The binder, an antibody Fv, covers a mostly helical surface of its target, where charged side chains surround an exposed leucine. The target is a predicted sulfurylase small subunit from Bacillota.

Target sequence: MDRLILQRVCELQAKGEPFALITILSTKGSTPRKAGAVMLMERIGRTVGTIGGGCGEAEVKQRALLAMDEQTSCIHRVNMVNDVAAEEGMVCGGSMEVFIQVFAGFPCQ

Starting binder: VH: EVQLVESGGGLVKPGGSLKLSCAASGFTFSDYSMSWVRQSPEKRLEWVATITRPALKKYYPDSVKGRFTISRDNAKNTLYLQMSSLRSDDTAIYYCTRINLDEIALDYWGQGTILTVSS VL: DIVVTQSPKFMSTSAGDRVSITCKARQDIDRFLNWYQQKPGQSPKLLIYRAYNRHTGVPDRFTGSGSGTDFTLTISSVQSEDVADYFCQQFYKRPLTFGAGTKLELK

Modelled complex:
Amino acid sequence: MDRLILQRVCELQAKGEPFALITILSTKGSTPRKAGAVMLMERIGRTVGTIGGGCGEAEVKQRALLAMDEQTSCIHRVNMVNDVAAEEGMVCGGSMEVFIQVFAGFPCQ
Amino acid sequence: EVQLVESGGGLVKPGGSLKLSCAASGFTFSDYSMSWVRQSPEKRLEWVATITRPALKKYYPDSVKGRFTISRDNAKNTLYLQMSSLRSDDTAIYYCTRINLDEIALDYWGQGTILTVSS
Amino acid sequence: DIVVTQSPKFMSTSAGDRVSITCKARQDIDRFLNWYQQKPGQSPKLLIYRAYNRHTGVPDRFTGSGSGTDFTLTISSVQSEDVADYFCQQFYKRPLTFGAGTKLELK
């Protein structure tokens, strides 16, 4: 796990703030990152690390925000190959399966 | 087959209260976040409440915050909307909706129940 | 609040025509724009999620496109059963907001 991600996890846990760790579990086809890549996402939308940038990352971020609202970890699959992605000039393909692990913050009184 | 059936609508005077119900079937109710969406006589759609599947979080727009309360009874597969301090602009068809977290969308809607707020 | 604006409000067309409905968000909402169809006397049904993905059972004549602020729903060959109101809806940030709708009629 990236040293910067570990530092931020420690900071967020000390503050009691919620966050998610997103890990690529598997990939098919041509993907920007491989299994084992990790990204941290804060409830406010700030990230540390990446799982491959624009192709699928925006979808995973939005799913992670919803998962944090539900306080429930999940596995999410993203298909990054489609006709619209090609037309918009996106240069990525394949699919990935990610684990979105939710860490709850301190409850609000 | 997913079914959402709303009930409890009716005619209410301004300032009144009413509780809507939504009976869910054809899916594991406790696995889904749920919302209420209303449609005015002018056909405008407005989101009015969301409750998460563990019922930890409830969300409302400013237009109904403090007057409406969403709740759920997972044992009865039922979603509720308690409404108070009703105004004429709350007149609408109220739809029970299911949130699909993979689509990031409202994937099933009930047939709606009509609330009319009139003196 | 993220306002989404639909155009046109009304559309009258002939069977077999290609039609497009637009939805514009006041700010960047990435791809988190959905389209719903409401036939006369019925409740809304999901057509398109995340800008361009068809919901199960939606005919392939319905296509969605766009990202950022500008989104389009296209019906490549309008059928009589497509007479409906169409609504866009952003699912980027609460409060969730809908467009004012587009009424599609056949001549």

Binder residues are marked heavy or light and numbered sequentially along each chain; all others are the target's. Every structure and binding outcome here is computed, not measured. The best design so far is the incumbent.

## Design 1

Light R31 grazes G56, A58 and E59; light K93 has no steady contact. Is light R31Y/K93G enhancing, neutral or detrimental to affinity?

Result: Strongly detrimental, by prediction. The binder cannot be placed reliably, which such slight original contacts do not explain.

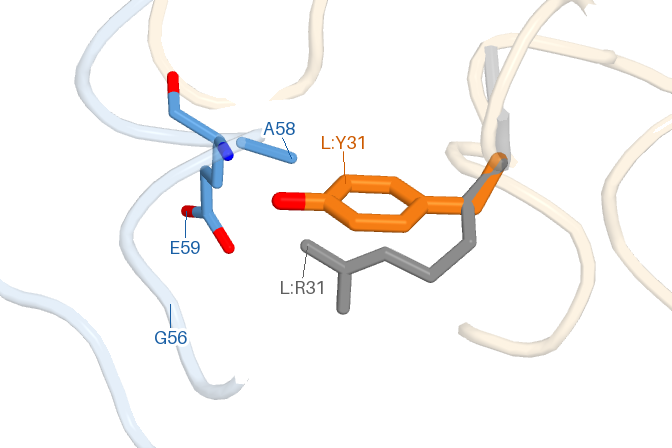
Light R31Y is overlaid on the earlier pose near G56, A58 and E59, with the old side chain gray, the new orange and the target blue. Dashes in these pictures mark polar contacts in a single prediction; some don't hold up in repeat predictions, and the text doesn't count them.

## Design 2

Heavy K57 brushes D69, and light R31 grazes G56, A58 and E59. How does heavy K57Y with light R31Y bind compared with the incumbent?

Result: More weakly, in the model, and its pose is uncertain. Both failures share light R31Y, making it a suspect.

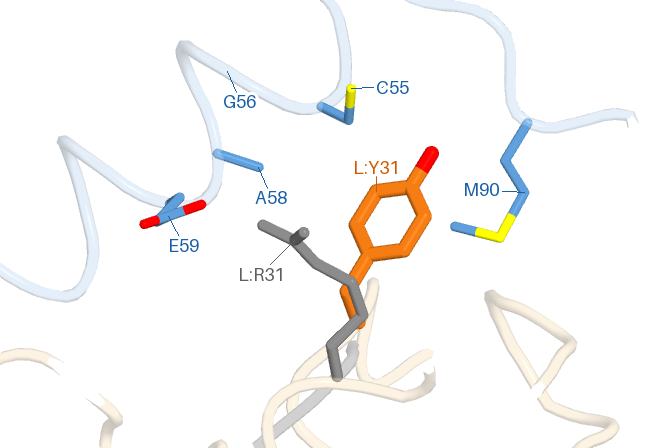
Light R31Y is shown with C55, G56, A58, E59 and M90.

## Design 3

Heavy P54 grazes E70, heavy K57 brushes D69, and heavy I104 rests against Q62 and L66. Is heavy P54K/K57Y/I104F a gain-of-binding variant?

Result: Yes, the predicted gain is large, and it becomes the incumbent. Heavy K54 hydrogen-bonds to the Q71 backbone, heavy Y57 lies against R43 and D69, and heavy F104 spans E59, Q62, R63 and L66. Heavy Y59 also gains a hydrogen bond to R43. The rings probably cover more surface, though no swap earns the credit alone.

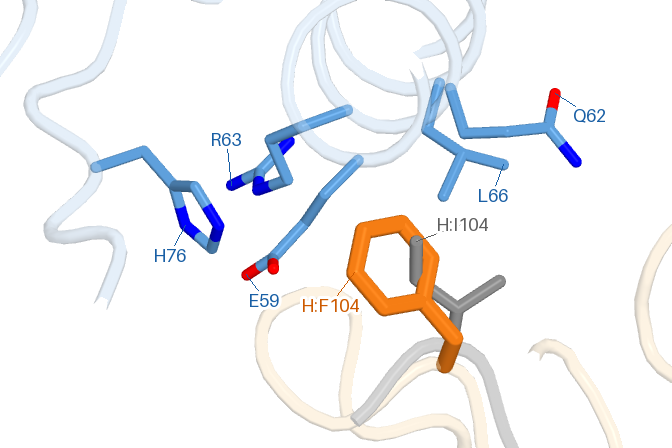
Heavy I104F is shown with E59, Q62, R63, L66 and H76.

## Design 4

Heavy F29 and light K93 lack steady contacts; light R31 now skims N82 and V84. Does heavy F29L with light R31Y/K93G improve affinity?

Result: No, predicted affinity is poorer. Light Y31 only grazes V84, and the other two still make no steady contact. Losing positive charge near an acidic surface may hurt.

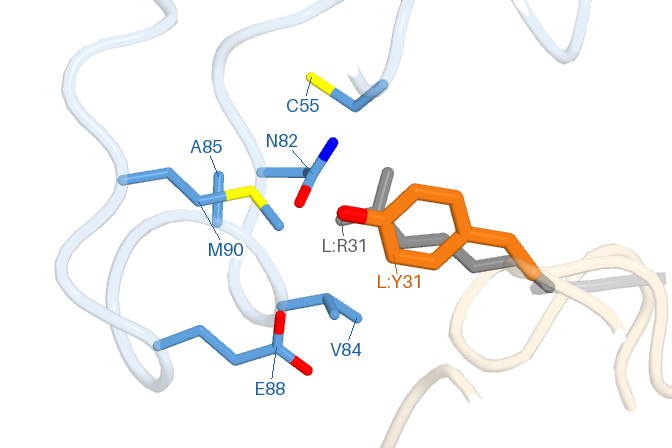
Light R31Y is shown with N82, V84, E88 and neighbors.

## Design 5

Heavy S33 hydrogen-bonds to E70, light R31 skims N82 and V84, and light Y52 brushes N82. How would you classify heavy S33H with light R31M/Y52S?

Result: Strongly detrimental in the model, with no dependable pose. Histidine may be too bulky to replace the small hydroxyl beside E70, and light 31 again loses its charge.

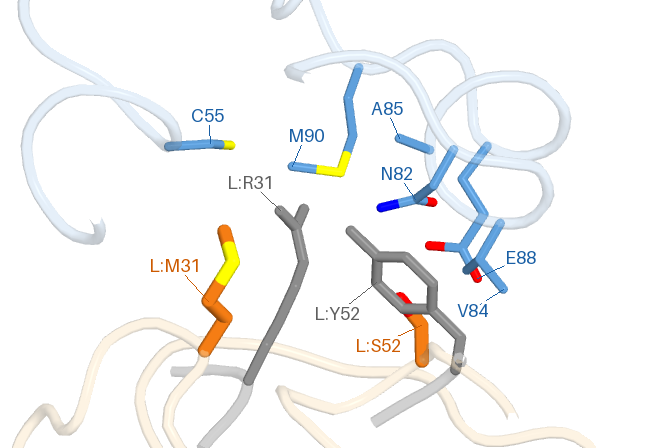
Light R31M/Y52S is shown with N82, V84, E88 and neighbors.

## Design 6

Heavy R53 salt-bridges E70, heavy F104 covers E59, Q62, R63 and L66, and the light Y92 backbone hydrogen-bonds to Q62. How does heavy R53K/F104W with light Y92F compare with the incumbent?

Result: It is predicted to bind far more weakly, without a settled pose. Lysine may miss arginine's bonding geometry, or tryptophan may crowd the helix.

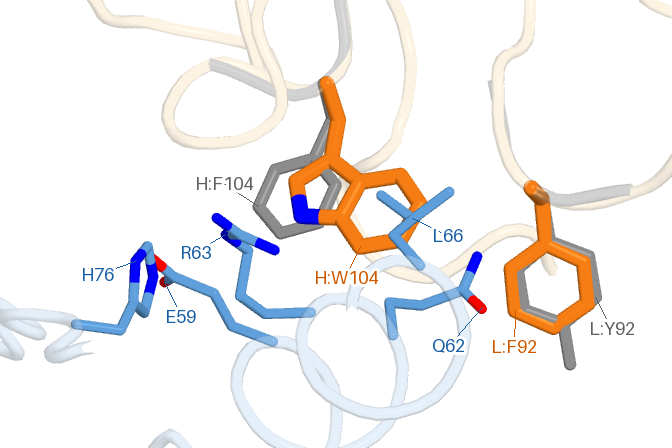
Heavy F104W and light Y92F are overlaid on the earlier pose near E59, Q62, R63, L66 and H76.

## Design 7

Heavy L101 nestles against R63, L66 and E70, beside heavy F104 on the same helix; light Y52 brushes N82. Does heavy L101W/F104Y with light Y52P gain binding?

Result: No, the computed loss is large, and no reliable pose emerges. Two enlarged side chains may overfill the space around L66, or proline may distort the light loop.

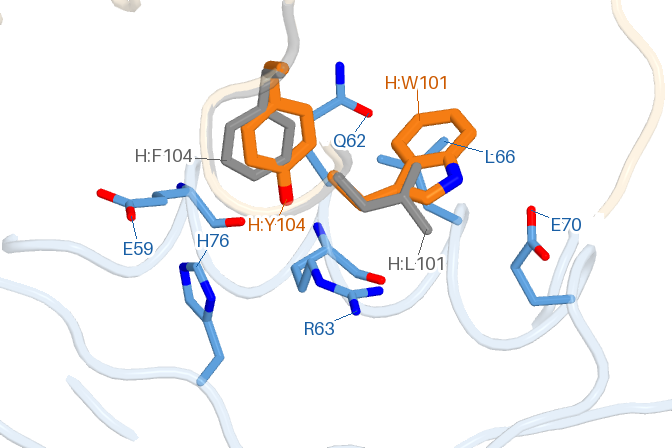
Heavy L101W/F104Y is overlaid on the earlier pose near Q62, R63, L66 and E70.

## Design 8

Heavy S33 bonds to E70, heavy Y57 lies against R43 and D69, and heavy D102 salt-bridges R63 and hydrogen-bonds to H76. Does heavy S33D/Y57E/D102S give better affinity?

Result: No, predicted affinity is far poorer, and the placement is unresolved. The new acids would probably repel E70 and D69, while serine cannot form the R63 salt bridge.

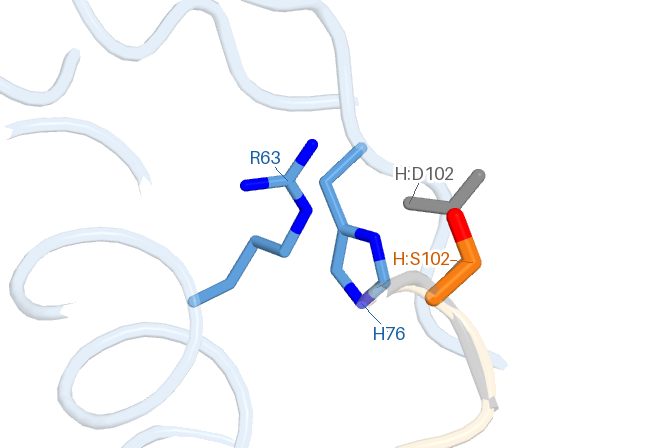
Heavy D102S is overlaid on the earlier pose near R63 and H76.

## Design 9

Light R31 skims N82 and V84, and the light Y92 backbone bonds to Q62. Is light R31K/Y92R enhancing, neutral or detrimental?

Result: Strongly detrimental, as modelled, with no trustworthy pose. Charge alone may not suffice at light 31, or the light 92 ring may support its loop.

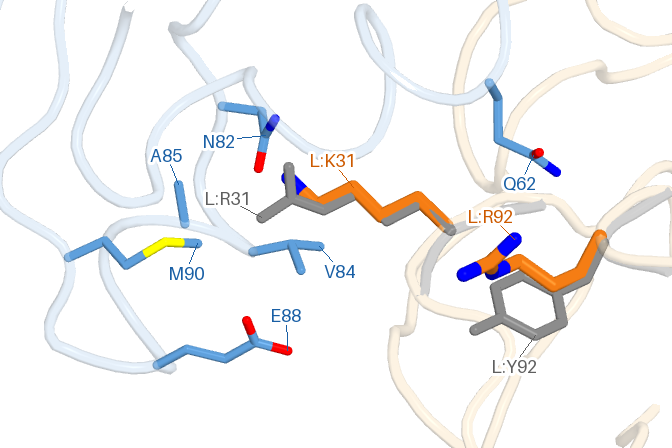
Light R31K/Y92R is overlaid on the earlier pose near Q62, N82 and V84.

## Design 10

Heavy T52 touches D69 and E70, heavy L56 leans on Q71, and the light Y92 backbone bonds to Q62. How does heavy T52V/L56R with light Y92F bind relative to the incumbent?

Result: More weakly, by prediction. Light F92 keeps the backbone bond, but heavy V52 touches only E70 and heavy R56 merely grazes Q71. Heavy K54 loses its Q71 bond, and heavy Y57 leaves R43 and D69 for Q71, suggesting a disturbed CDR-H2.

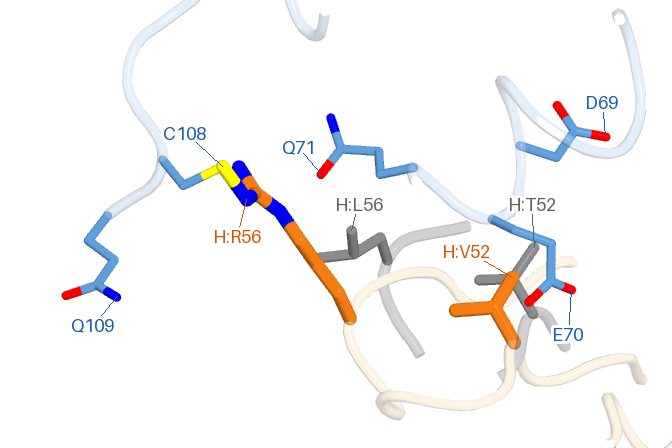
Heavy T52V/L56R is shown with D69, E70 and Q71.

## Design 11

Neither heavy F29 nor light K93 touches the target steadily. Is heavy F29L with light K93G a gain-of-binding variant?

Result: Yes, it gains predicted binding and becomes the incumbent. Neither new residue makes steady contact, so the effect is presumably indirect: light F32 reaches A58, and heavy R53 no longer sits close to the like-charged R63. Design 4 differs only by light R31Y, which isolates that swap as harmful.

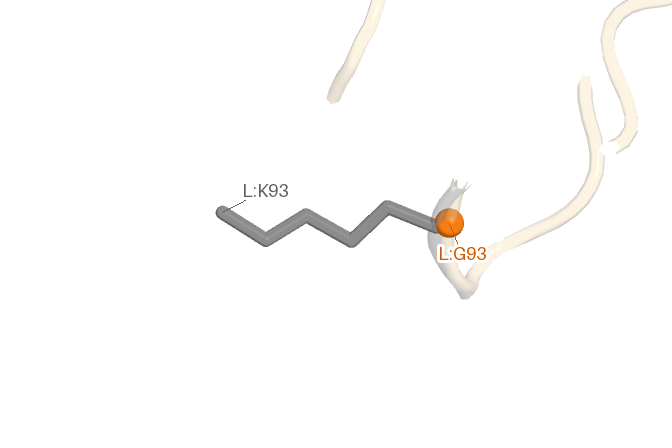
Light K93G is shown, with no target residue close enough to draw.

## Design 12

Heavy L56 leans on Q71, heavy Y59 hydrogen-bonds to R43 and D69, and light Y52 brushes N79. Does heavy L56I/Y59L with light Y52R improve affinity?

Result: No, computed affinity is poorer. Heavy I56 keeps Q71 and light R52 grazes N82 and V84, but heavy L59 loses steady contact. The missing tyrosine hydroxyl is the likeliest cost.

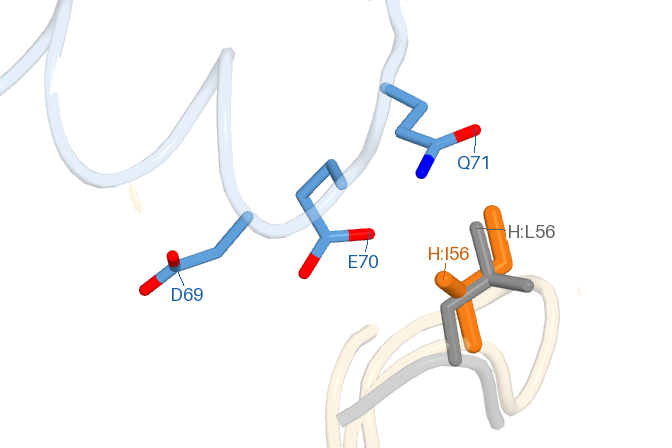
Heavy L56I is shown with D69, E70 and Q71.

## Design 13

Heavy L56 leans on Q71, while light P95 has no steady contact. How would you classify heavy L56G with light P95Y?

Result: Enhancing, by prediction, and it becomes the incumbent. Heavy G56 only grazes Q71, and light Y95 makes no steady contact. Heavy Y57 gains a hydrogen bond to R43, the Q62 backbone bond passes from light Y92 to light G93, and heavy R53 again nears R63. Removing leucine and proline may let both loops settle differently.

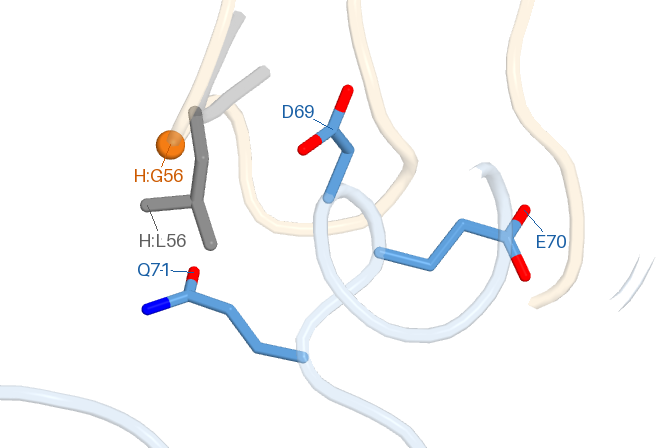
Heavy L56G is shown with D69, E70 and Q71.

## Design 14

Heavy D102 bonds to R63 and H76, and light F32 covers A58, E59 and Q62. How does heavy D102E with light F32T compare with the incumbent?

Result: Modelled binding is far weaker, and the pose is uncertain. Glutamate keeps the charge but may be too long, while threonine cannot cover as much helix as a ring.

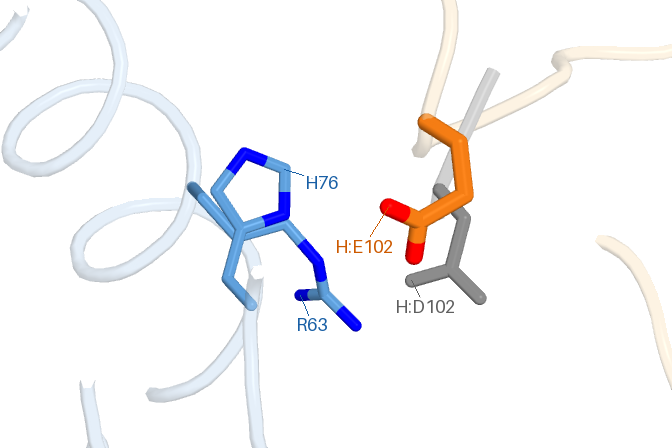
Heavy D102E is overlaid on the earlier pose near R63 and H76.

## Design 15

Heavy D102 salt-bridges R63 and hydrogen-bonds to H76; the light G93 backbone bonds to Q62. Does heavy D102N with light G93A gain binding?

Result: No, the predicted loss is large. Heavy N102 hydrogen-bonds to both partners and light A93 keeps its bond, but the salt bridge is gone. With design 14, this suggests heavy 102 needs both aspartate's charge and its length, though neither design isolates it.

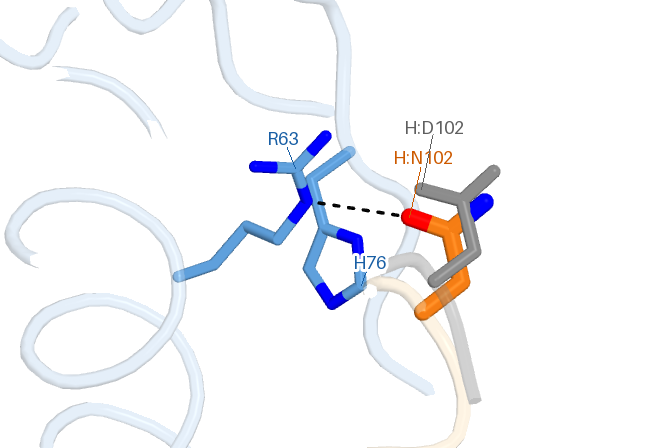
Heavy D102N is shown with R63 and H76.

## Design 16

Heavy G56 grazes Q71, and heavy L101 nestles against R63, L66 and E70. Does heavy G56A/L101I give better affinity?

Result: No, predicted affinity is about equal, so the incumbent stays. Heavy A56 rests on Q71 and heavy I101 keeps all three partners, though heavy D102 and F104 lose contacts with H76. Such conservative swaps appear tolerable.

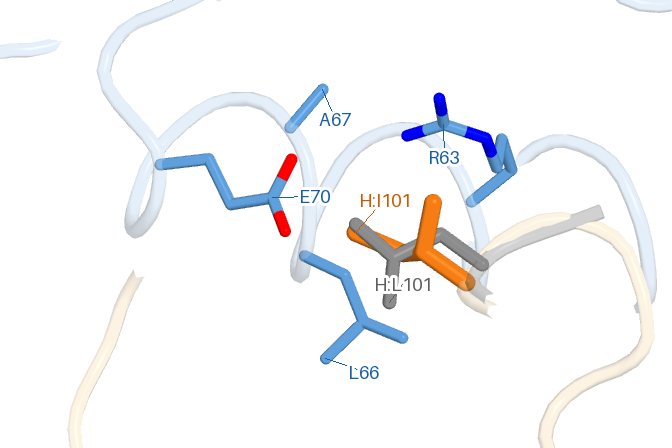
Heavy L101I is shown with R63, L66, A67 and E70.

## Design 17

Heavy Y59 bonds to R43 and D69, heavy F104 covers the helix and H76, and light R50 salt-bridges E59. Is heavy Y59A/F104Y with light R50K enhancing, neutral or detrimental?

Result: Strongly detrimental in the model, with no reliable placement. Alanine cannot make tyrosine's hydrogen bonds, the added hydroxyl may fit poorly near L66, and lysine may hold E59 less well.

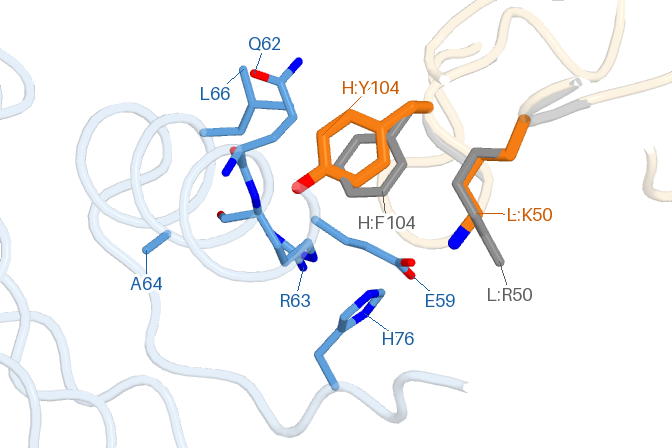
Heavy F104Y and light R50K are overlaid on the earlier pose near E59, Q62, R63, L66 and H76.

## What the target wants

Design 13 is the overall best, carrying heavy F29L/P54K/L56G/K57Y/I104F and light K93G/P95Y. It has a confidently modelled interface and is predicted to bind far better than the start.

Final binder: VH: EVQLVESGGGLVKPGGSLKLSCAASGFTLSDYSMSWVRQSPEKRLEWVATITRKAGYKYYPDSVKGRFTISRDNAKNTLYLQMSSLRSDDTAIYYCTRINLDEFALDYWGQGTILTVSS VL: DIVVTQSPKFMSTSAGDRVSITCKARQDIDRFLNWYQQKPGQSPKLLIYRAYNRHTGVPDRFTGSGSGTDFTLTISSVQSEDVADYFCQQFYGRYLTFGAGTKLELK

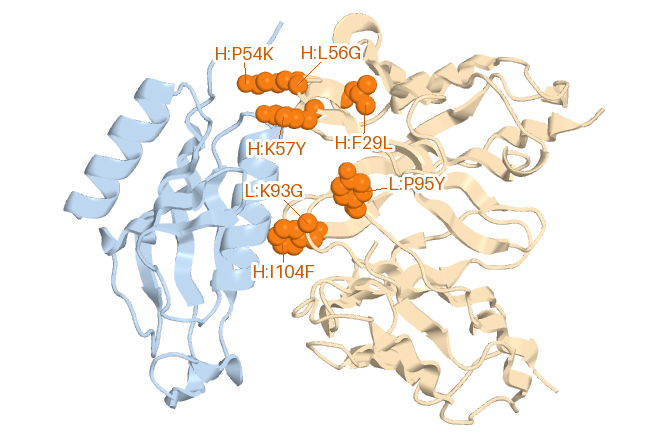
The final complex shows the target in pale blue, the binder in pale orange and the changed side chains as orange spheres.

The predictions favor a hydrophobic center around L66, with leucine or isoleucine at heavy 101 and phenylalanine at heavy 104, flanked by light F32 against the helix. Around it they favor matched charges: heavy D102 for R63, heavy R53 for E70, and light R50, R94 and R31 for E59, D69 and D83. Hydrogen bonds complete the site, from heavy S33 to E70, heavy K54 to the Q71 backbone, heavy Y57 to R43, heavy Y59 to R43 and D69, and the CDR-L3 backbone to Q62. Small residues suit heavy 56 and light 93.

The predictions disfavor tyrosine at light 31 most directly. Evidence from combined swaps also argues against larger rings at heavy 101 or 104, acids facing D69 and E70, lysine in place of the salt-bridging arginines, and replacing heavy Y59 or D102.